Designing a minibinder against a MobB domain protein

The target is a protein from Eubacteriales containing a molybdopterin-guanine dinucleotide biosynthesis protein B (MobB) domain.

Target sequence: MENSSLNKSSELKVISIVATKSGTGKTTLIEALIPILKEKNYNIGVLKHDAHKFEIDKEGKDSYRFVKAGADKMVISSKEKIAMIEKLKEEKDLEEILELFVGMDLVIIEGYKNNGYPKIEVHRKEVDSKLLCENESSDRTKFLAVATDEKLNLDIEQLDINDVNKIAEFIEDKVIFKVREGEINNGKNIRM

Starting binder, a 63-residue helical minibinder: MSEAEMEAEARREIKEIAEDKSLSIDEQAQEFAKILERFENEEILDRLQEEFNRNMREARRRR

The predicted pose of the binder on its target:
Amino acid sequence: MENSSLNKSSELKVISIVATKSGTGKTTLIEALIPILKEKNYNIGVLKHDAHKFEIDKEGKDSYRFVKAGADKMVISSKEKIAMIEKLKEEKDLEEILELFVGMDLVIIEGYKNNGYPKIEVHRKEVDSKLLCENESSDRTKFLAVATDEKLNLDIEQLDINDVNKIAEFIEDKVIFKVREGEINNGKNIRM
Amino acid sequence: MSEAEMEAEARREIKEIAEDKSLSIDEQAQEFAKILERFENEEILDRLQEEFNRNMREARRRR
């Protein structure tokens, strides 16, 4: 019985990279983190939230033409990769989207400011003086750190936005290696 | 067994878990969680968490 409850699912390890506005450095940080983590042989997933219409495919491609003609779902598959475009009537829940990442060692979310997952906030002084973690509507307990280019007066851990290796180690320690909540008999979180 | 002796044994087990290439990361964390259940002292738990993290980082670098 205990083995079956422990084997029913693996809890995905998720970290959100968030900022007050675009252009703060979220994409740059994620692009730099990936090769560092891949060199350590982690399987890495990335989920990007885009609040606007987006297009990945190119005009003239068969896949683009099929979707433009009205296909609701397009899948292209080969030996080495698969891609899917699906039209939605309404946005899927984040948890539902994360099911696509079963088997990853870590999923990095770019955006999705208002979710229940652990967050690293990216901050640059010349981009915005405001912080999401100081917003009254934010759950500060979900902000693990602020990656920033200046020293801030905060209770939250601060990381150098330019020291990507240290940020990767922080993610390892606080997210990837973290013991799953609710899987221990006493039900209490393991503190680090 | 004293608490210090239990902690020393836990440290050896942590190293073995982190170096076990047959375990997934989730399996390694589950085995580590079983070790943590032996202790109630928060300072010991913190030290063991640091030990696990250190051994896991070292094992991942050597891959």
């Amino acid at each position: 019985m205990e083995n079956s409850s422990l084997n029913k699912s693996s809890e995905l390890k998720v970290i959100s990279i968030v900022a007050t506005k675009s252009g703060t450095g979220k994409t740059t940080l994620i692009e730099a983190l990936i090769p560092i983590l891949k060199e350590k042989n982690y399987n890495i997933g990335v989920l990007k939230h885009d609040a606007h219409k987006f297009e990945i495919d190119k005009e003239g491609k068969d896949s683009y033409r099929f979707v433009k003609a009205g296909a609701d779902k397009m899948v292209i598959s080969s030996k080495e990769k698969i891609a899917m475009i699906e039209k939605l009537k309404e946005e899927k829940d984040l948890e539902e989207i994360l099911e696509l990442f079963v088997g990853m060692d870590l999923v990095i979310i770019e955006g999705y400011k208002n979710n229940g997952y652990p967050k690293i906030e990216v901050h640059r002084k010349e981009v915005d003086s405001k912080l999401l973690c100081e917003n009254e509507s934010s759950d500060r307990t979900k902000f693990l750190a602020v990656a920033t280019d200046e020293k801030l007066n905060l209770d939250i851990e601060q990381l150098d936005i330019n020291d990507v290796n240290k940020i990767a180690e922080f993610i390892e320690d606080k997210v990837i290696f973290k013991v799953r909540e609710g899987e221990i008999n006493n039900g209490k979180n393991i503190r680090m | 067994m004293s608490e210090a002796e239990m902690e020393a044994e836990a440290r050896r087990e942590i190293k073995e878990i982190a170096e076990d290439k047959s375990l997934s990361i989730d399996e390694q964390a589950q085995e580590f969680a079983k070790i943590l259940e032996r202790f109630e002292n928060e300072e010991i738990l913190d030290r063991l968490q640091e030990e696990f993290n250190r051994n896991m980082r070292e094992a991942r670098r050597r891959r």

The site combines the target's K40–Y42 loop, a helix running through E169, D173 and F177, and the stretch beyond it. The binder faces it with helices 2 and 3. All structures and binding effects here, however plausible, are computed rather than measured. Each variant makes swaps in the working design, the best binder so far.

1. What happens with I to S at position 25 and F to L at position 52? Prediction: The variant is expected to reduce affinity and is set aside. On helix 2, binder I25 lies against target Y42, D105 and I176, whereas serine only hydrogen-bonds to D105. On helix 3, leucine still meets target F177. Lost nonpolar contact at position 25 is a plausible cost, although the binder also shifts.

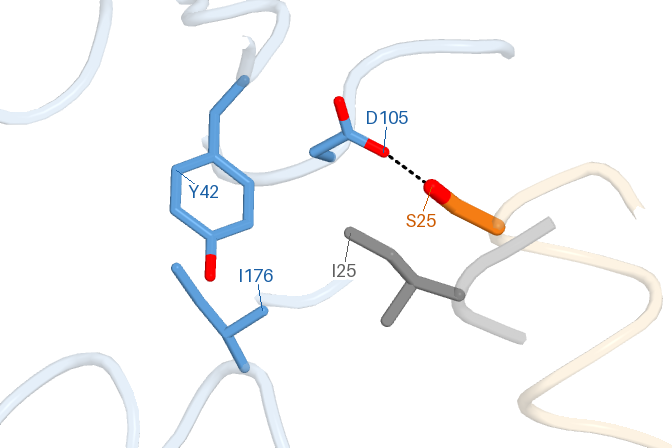
I to S at position 25 beside target Y42, D105 and I176, with the old side chain gray, the new one orange and target residues blue. Throughout, dashed lines are the polar contacts of just the one model drawn; the description keeps to bonds found in a majority of the models.

2. What about Q to E at position 30 with R to S at position 60? Prediction: The calculation disfavors the pair, so the start stands. Binder R60, on helix 3, hydrogen-bonds to the backbone of target K40 and N41 and rests against Y42 and F177. Serine bonds to target Y42 and E172 instead, while the new glutamate sits near target E183 in a shifted pose. Both shorter reach and charge repulsion may contribute.

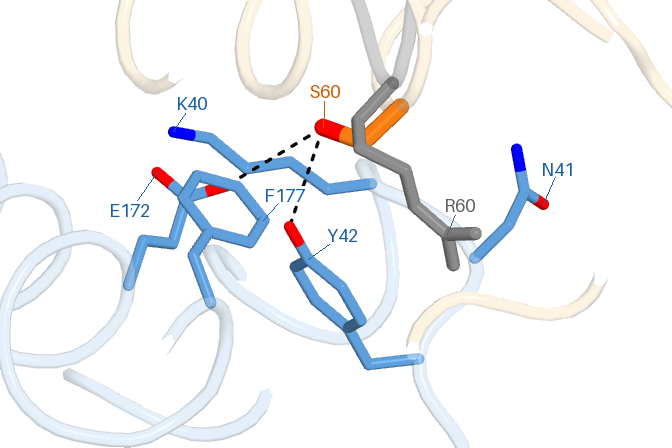
R to S at position 60, with target K40, N41, Y42, E172 and F177.

3. How do A to S at position 29 and R to A at position 60 fare? Prediction: This variant is predicted to bind worse and is dropped. Serine, like the alanine it replaces, only grazes the target. Binder A60 touches target K40 but cannot supply arginine's hydrogen bonds, which again suggests that they matter. The binder also moves, losing contact with target I184.

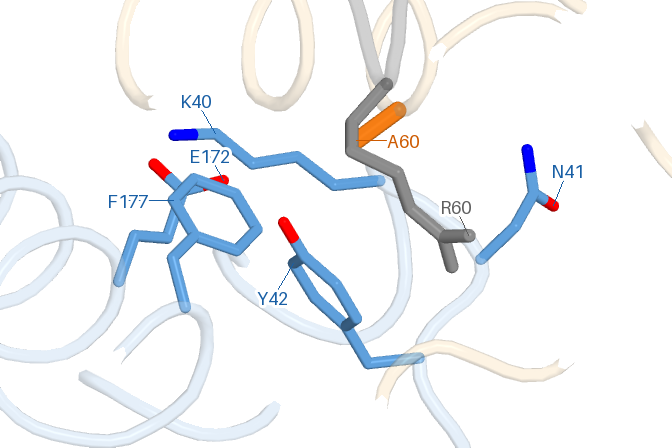
R to A at position 60, with target K40, N41, Y42 and F177.

4. What follows from I to L at position 25 and A to M at position 29? Prediction: Predicted affinity increases, and this becomes the working design. Leucine keeps the contacts with target Y42, D105 and I176 and adds F177. Methionine reaches target F177 and V179, which alanine merely brushed. As the pose adjusts, binder L36 meets target V179 and binder Q49 hydrogen-bonds to the backbone of target F177. Fuller coverage of this nonpolar patch probably helps, though neither swap can claim the credit alone.

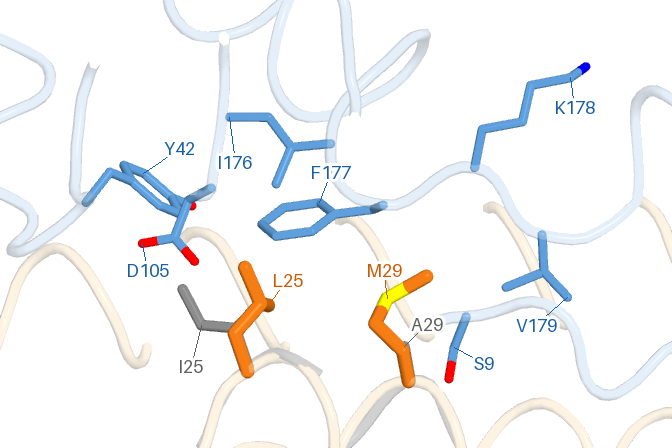
I to L at position 25 and A to M at position 29, with target Y42, I176, F177 and V179.

5. Where do F to I at position 32 and R to S at position 57 lead? Prediction: They are predicted to diminish binding greatly and are discarded. Isoleucine preserves phenylalanine's contact with target V179. Binder R57 lies along target E169 and forms a salt bridge with D173, but serine hardly reaches that acidic helix. Removing a long, positive side chain there is the likelier cause.

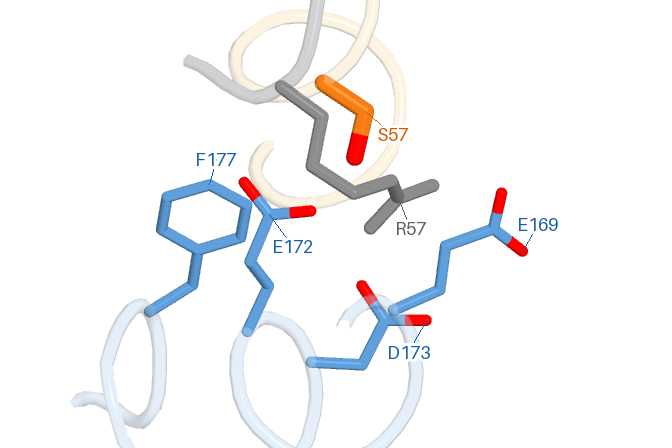
R to S at position 57, with target E169, E172, D173 and F177.

6. And F to I at position 52 with R to P at position 57? Prediction: Predicted affinity decreases sharply, so neither is kept. Isoleucine largely loses phenylalanine's contact with target F177. Proline touches that ring but gives up the salt bridge to target D173, and the pose changes. Lacking a backbone amide hydrogen, proline may also disturb helix 3.

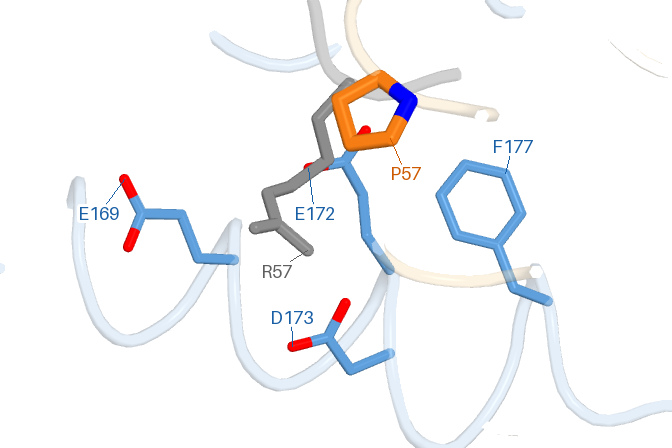
R to P at position 57, with target E169, E172, D173 and F177.

7. What comes of E to W at position 40 and R to K at position 61? Prediction: Expected affinity is essentially unchanged, and the working design stays. In the binder's loop, tryptophan leans on target K188 where glutamate had no lasting partner. Lysine loses arginine's salt bridge to target E169. The effects may cancel, or both may be small.

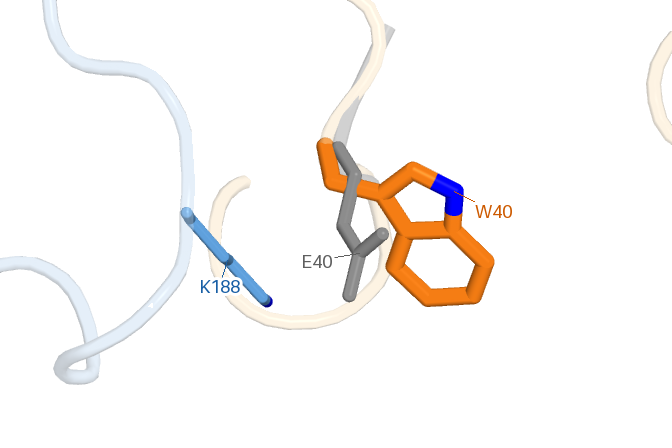
E to W at position 40, with target K188.

8. How does binding respond to M to Q at position 29 and Q to L at position 30? Prediction: The pair is disfavored by the calculation and left behind. Glutamine trades methionine's packing against target F177 and V179 for a hydrogen bond to the I176 backbone. Binder position 30 makes no stable contact either way, so the result suggests that nonpolar packing at 29 is worth more than this bond.

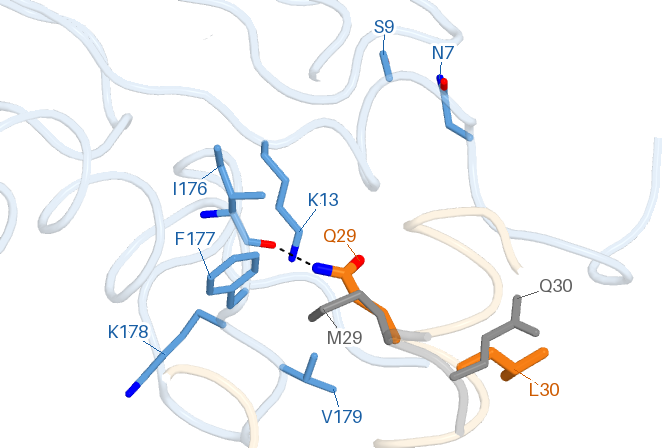
M to Q at position 29 and Q to L at position 30, with target I176, F177 and V179.

9. What if E to W at position 40 accompanies M to W at position 56? Prediction: The variant is predicted to bind far worse and is dropped. Binder M56 sits against target F177, but the new complex cannot be placed reliably, leaving its contacts unknown. Since W40 was tolerated in variant 7, crowding by the bulky ring at 56 is a reasonable guess.

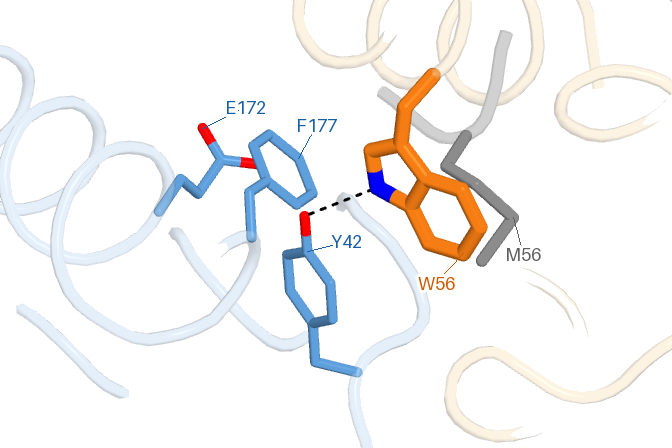
M to W at position 56, with target Y42, E172 and F177.

10. What do D to G at position 26 and R to Y at position 60 do? Prediction: They are expected to reduce affinity and are not retained. Tyrosine keeps contact with target Y42 but lacks arginine's bonds to the K40 and N41 backbone, as the earlier replacements did. Binder D26 only skims target S10, and glycine has no regular contact, though its flexibility could loosen helix 2.

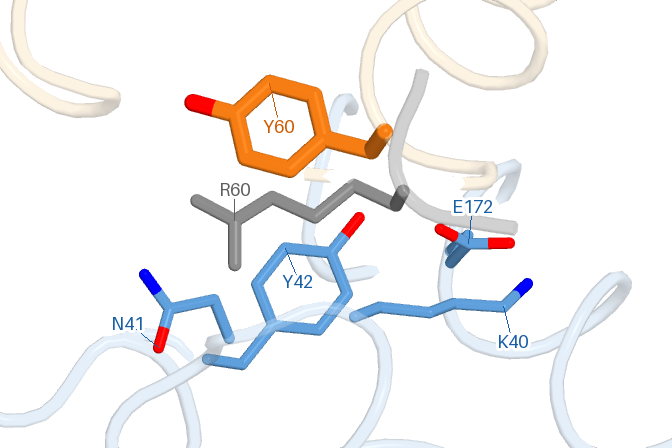
R to Y at position 60, with target K40, N41, Y42 and E172.

11. What about F to S at position 32 with R to F at position 61? Prediction: Predicted affinity decreases, and the working design stands. Serine scarcely reaches target V179, which binder F32 covered, and the pose shifts. The salt bridge from binder R61 to target E169 also goes. Variant 7 lost that bridge without a net penalty, so suspicion falls more on position 32.

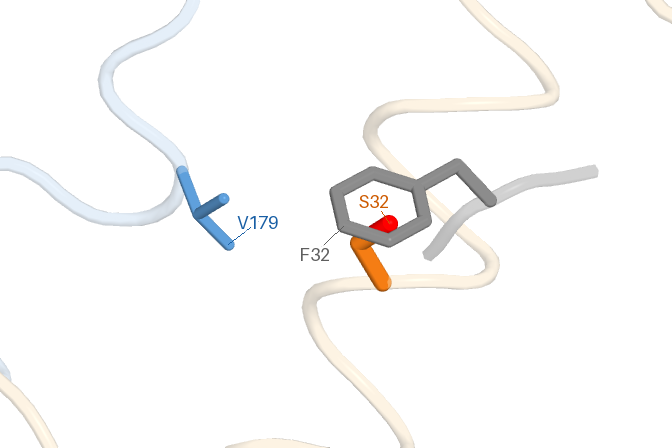
F to S at position 32, with target V179.

12. How do R to K at position 11 and A to K at position 33 fare? Prediction: They are predicted to boost binding greatly, and both enter the working design. Binder position 11, on helix 1, has no persistent target contact before or after. Binder A33 only grazed target V179, whereas lysine lies against V179, E183 and I184, although binder M29 gives up V179. Lysine's long carbon chain and positive tip plausibly suit this nonpolar and acidic patch, but the swap is not tested alone.

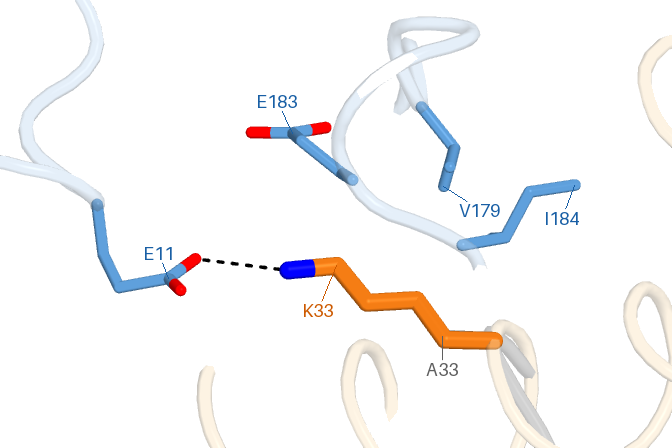
A to K at position 33, with target E11, V179, E183 and I184.

13. What happens with M to E at position 29 and K to E at position 33? Prediction: The calculation strongly disfavors the variant, which is discarded. Binder E29 leaves target F177 for V179 and a salt bridge with K13. Binder E33 retains target V179 but loses E183 and I184. The shifted binder also gains salt bridges to target R180, yet these apparently cannot repay the lost packing.

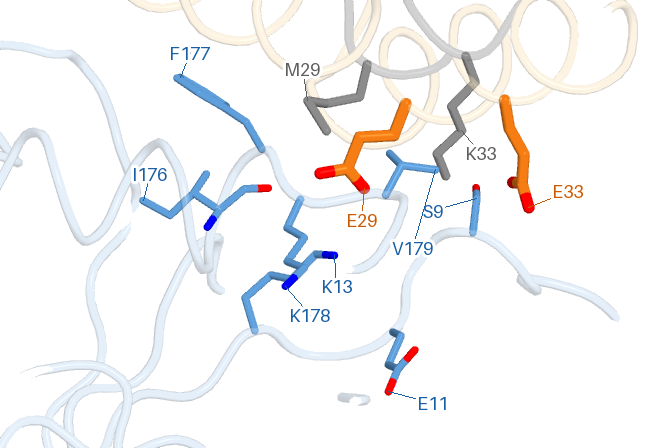
M to E at position 29 and K to E at position 33, with target K13, F177 and V179.

14. What follows from L to R at position 25 and N to R at position 53? Prediction: This variant is predicted to bind much worse and is set aside. Binder L25 nestles among target Y42, D105, I176 and F177, while binder N53 meets target D173 and F177. No dependable arrangement emerges with the arginines, so poor accommodation of their bulk and charge is only a conjecture.

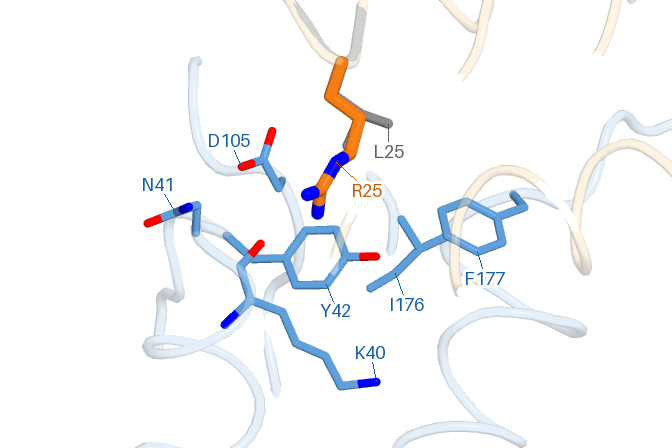
L to R at position 25, overlaid on the working design's pose, with target Y42, D105, I176 and F177.

15. And F to M at position 32 with F to D at position 39? Prediction: The swaps are expected to reduce affinity sharply, and neither is kept. Binder F32 contacts target V179, and binder F39, in the loop, makes a backbone hydrogen bond with target N186. The variant's placement is too uncertain for contacts to explain the result, though removing two aromatic rings might unsettle the binder's fold.

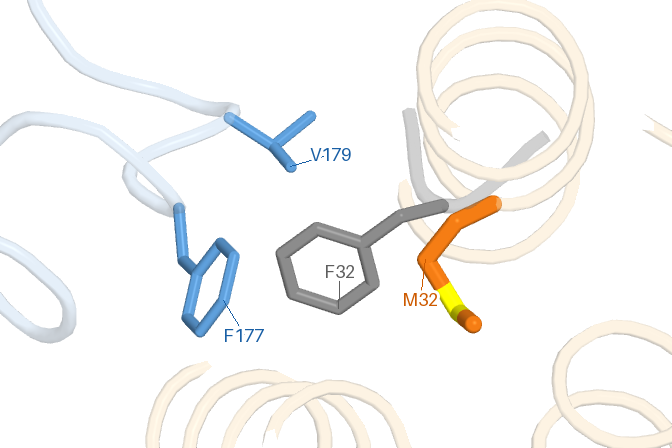
F to M at position 32, with target F177 and V179.

The best design is variant 12, predicted to bind far better than the start. It carries R to K at position 11, I to L at position 25, A to M at position 29 and A to K at position 33.

Final sequence: MSEAEMEAEAKREIKEIAEDKSLSLDEQMQEFKKILERFENEEILDRLQEEFNRNMREARRRR

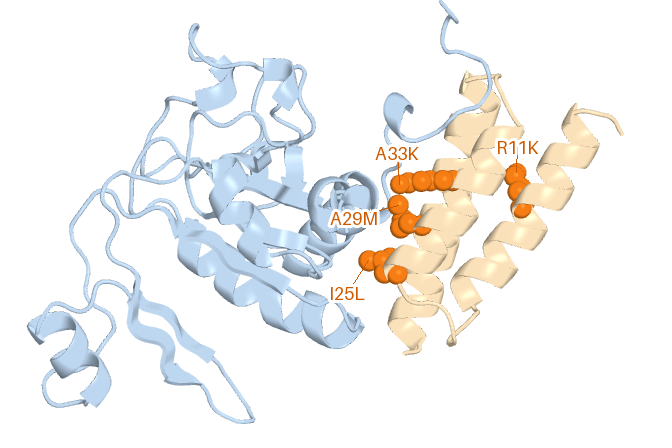
The final complex, with the target pale blue, the binder pale orange and side chains that differ from the start as orange spheres.

What does this target want from a binder? The predictions favor nonpolar cover over target F177, V179 and I184. Binder helix 2 supplies it through L25, M29, F32, L36 and the long stem of K33, while helix 3 adds F52 and M56. They also favor arginine at binder position 57, pairing with target D173, and at 60, reaching the backbone of target K40 and N41.

Because the swaps come in pairs, each positional lesson is an inference. With that caution, the predictions argue against polar or charged residues at binder positions 25 and 29, glutamate at 33, extra bulk at 53 or 56, and replacing F32, F52, R57 or R60. Here, new hydrogen bonds and salt bridges do not appear to make up for lost nonpolar packing.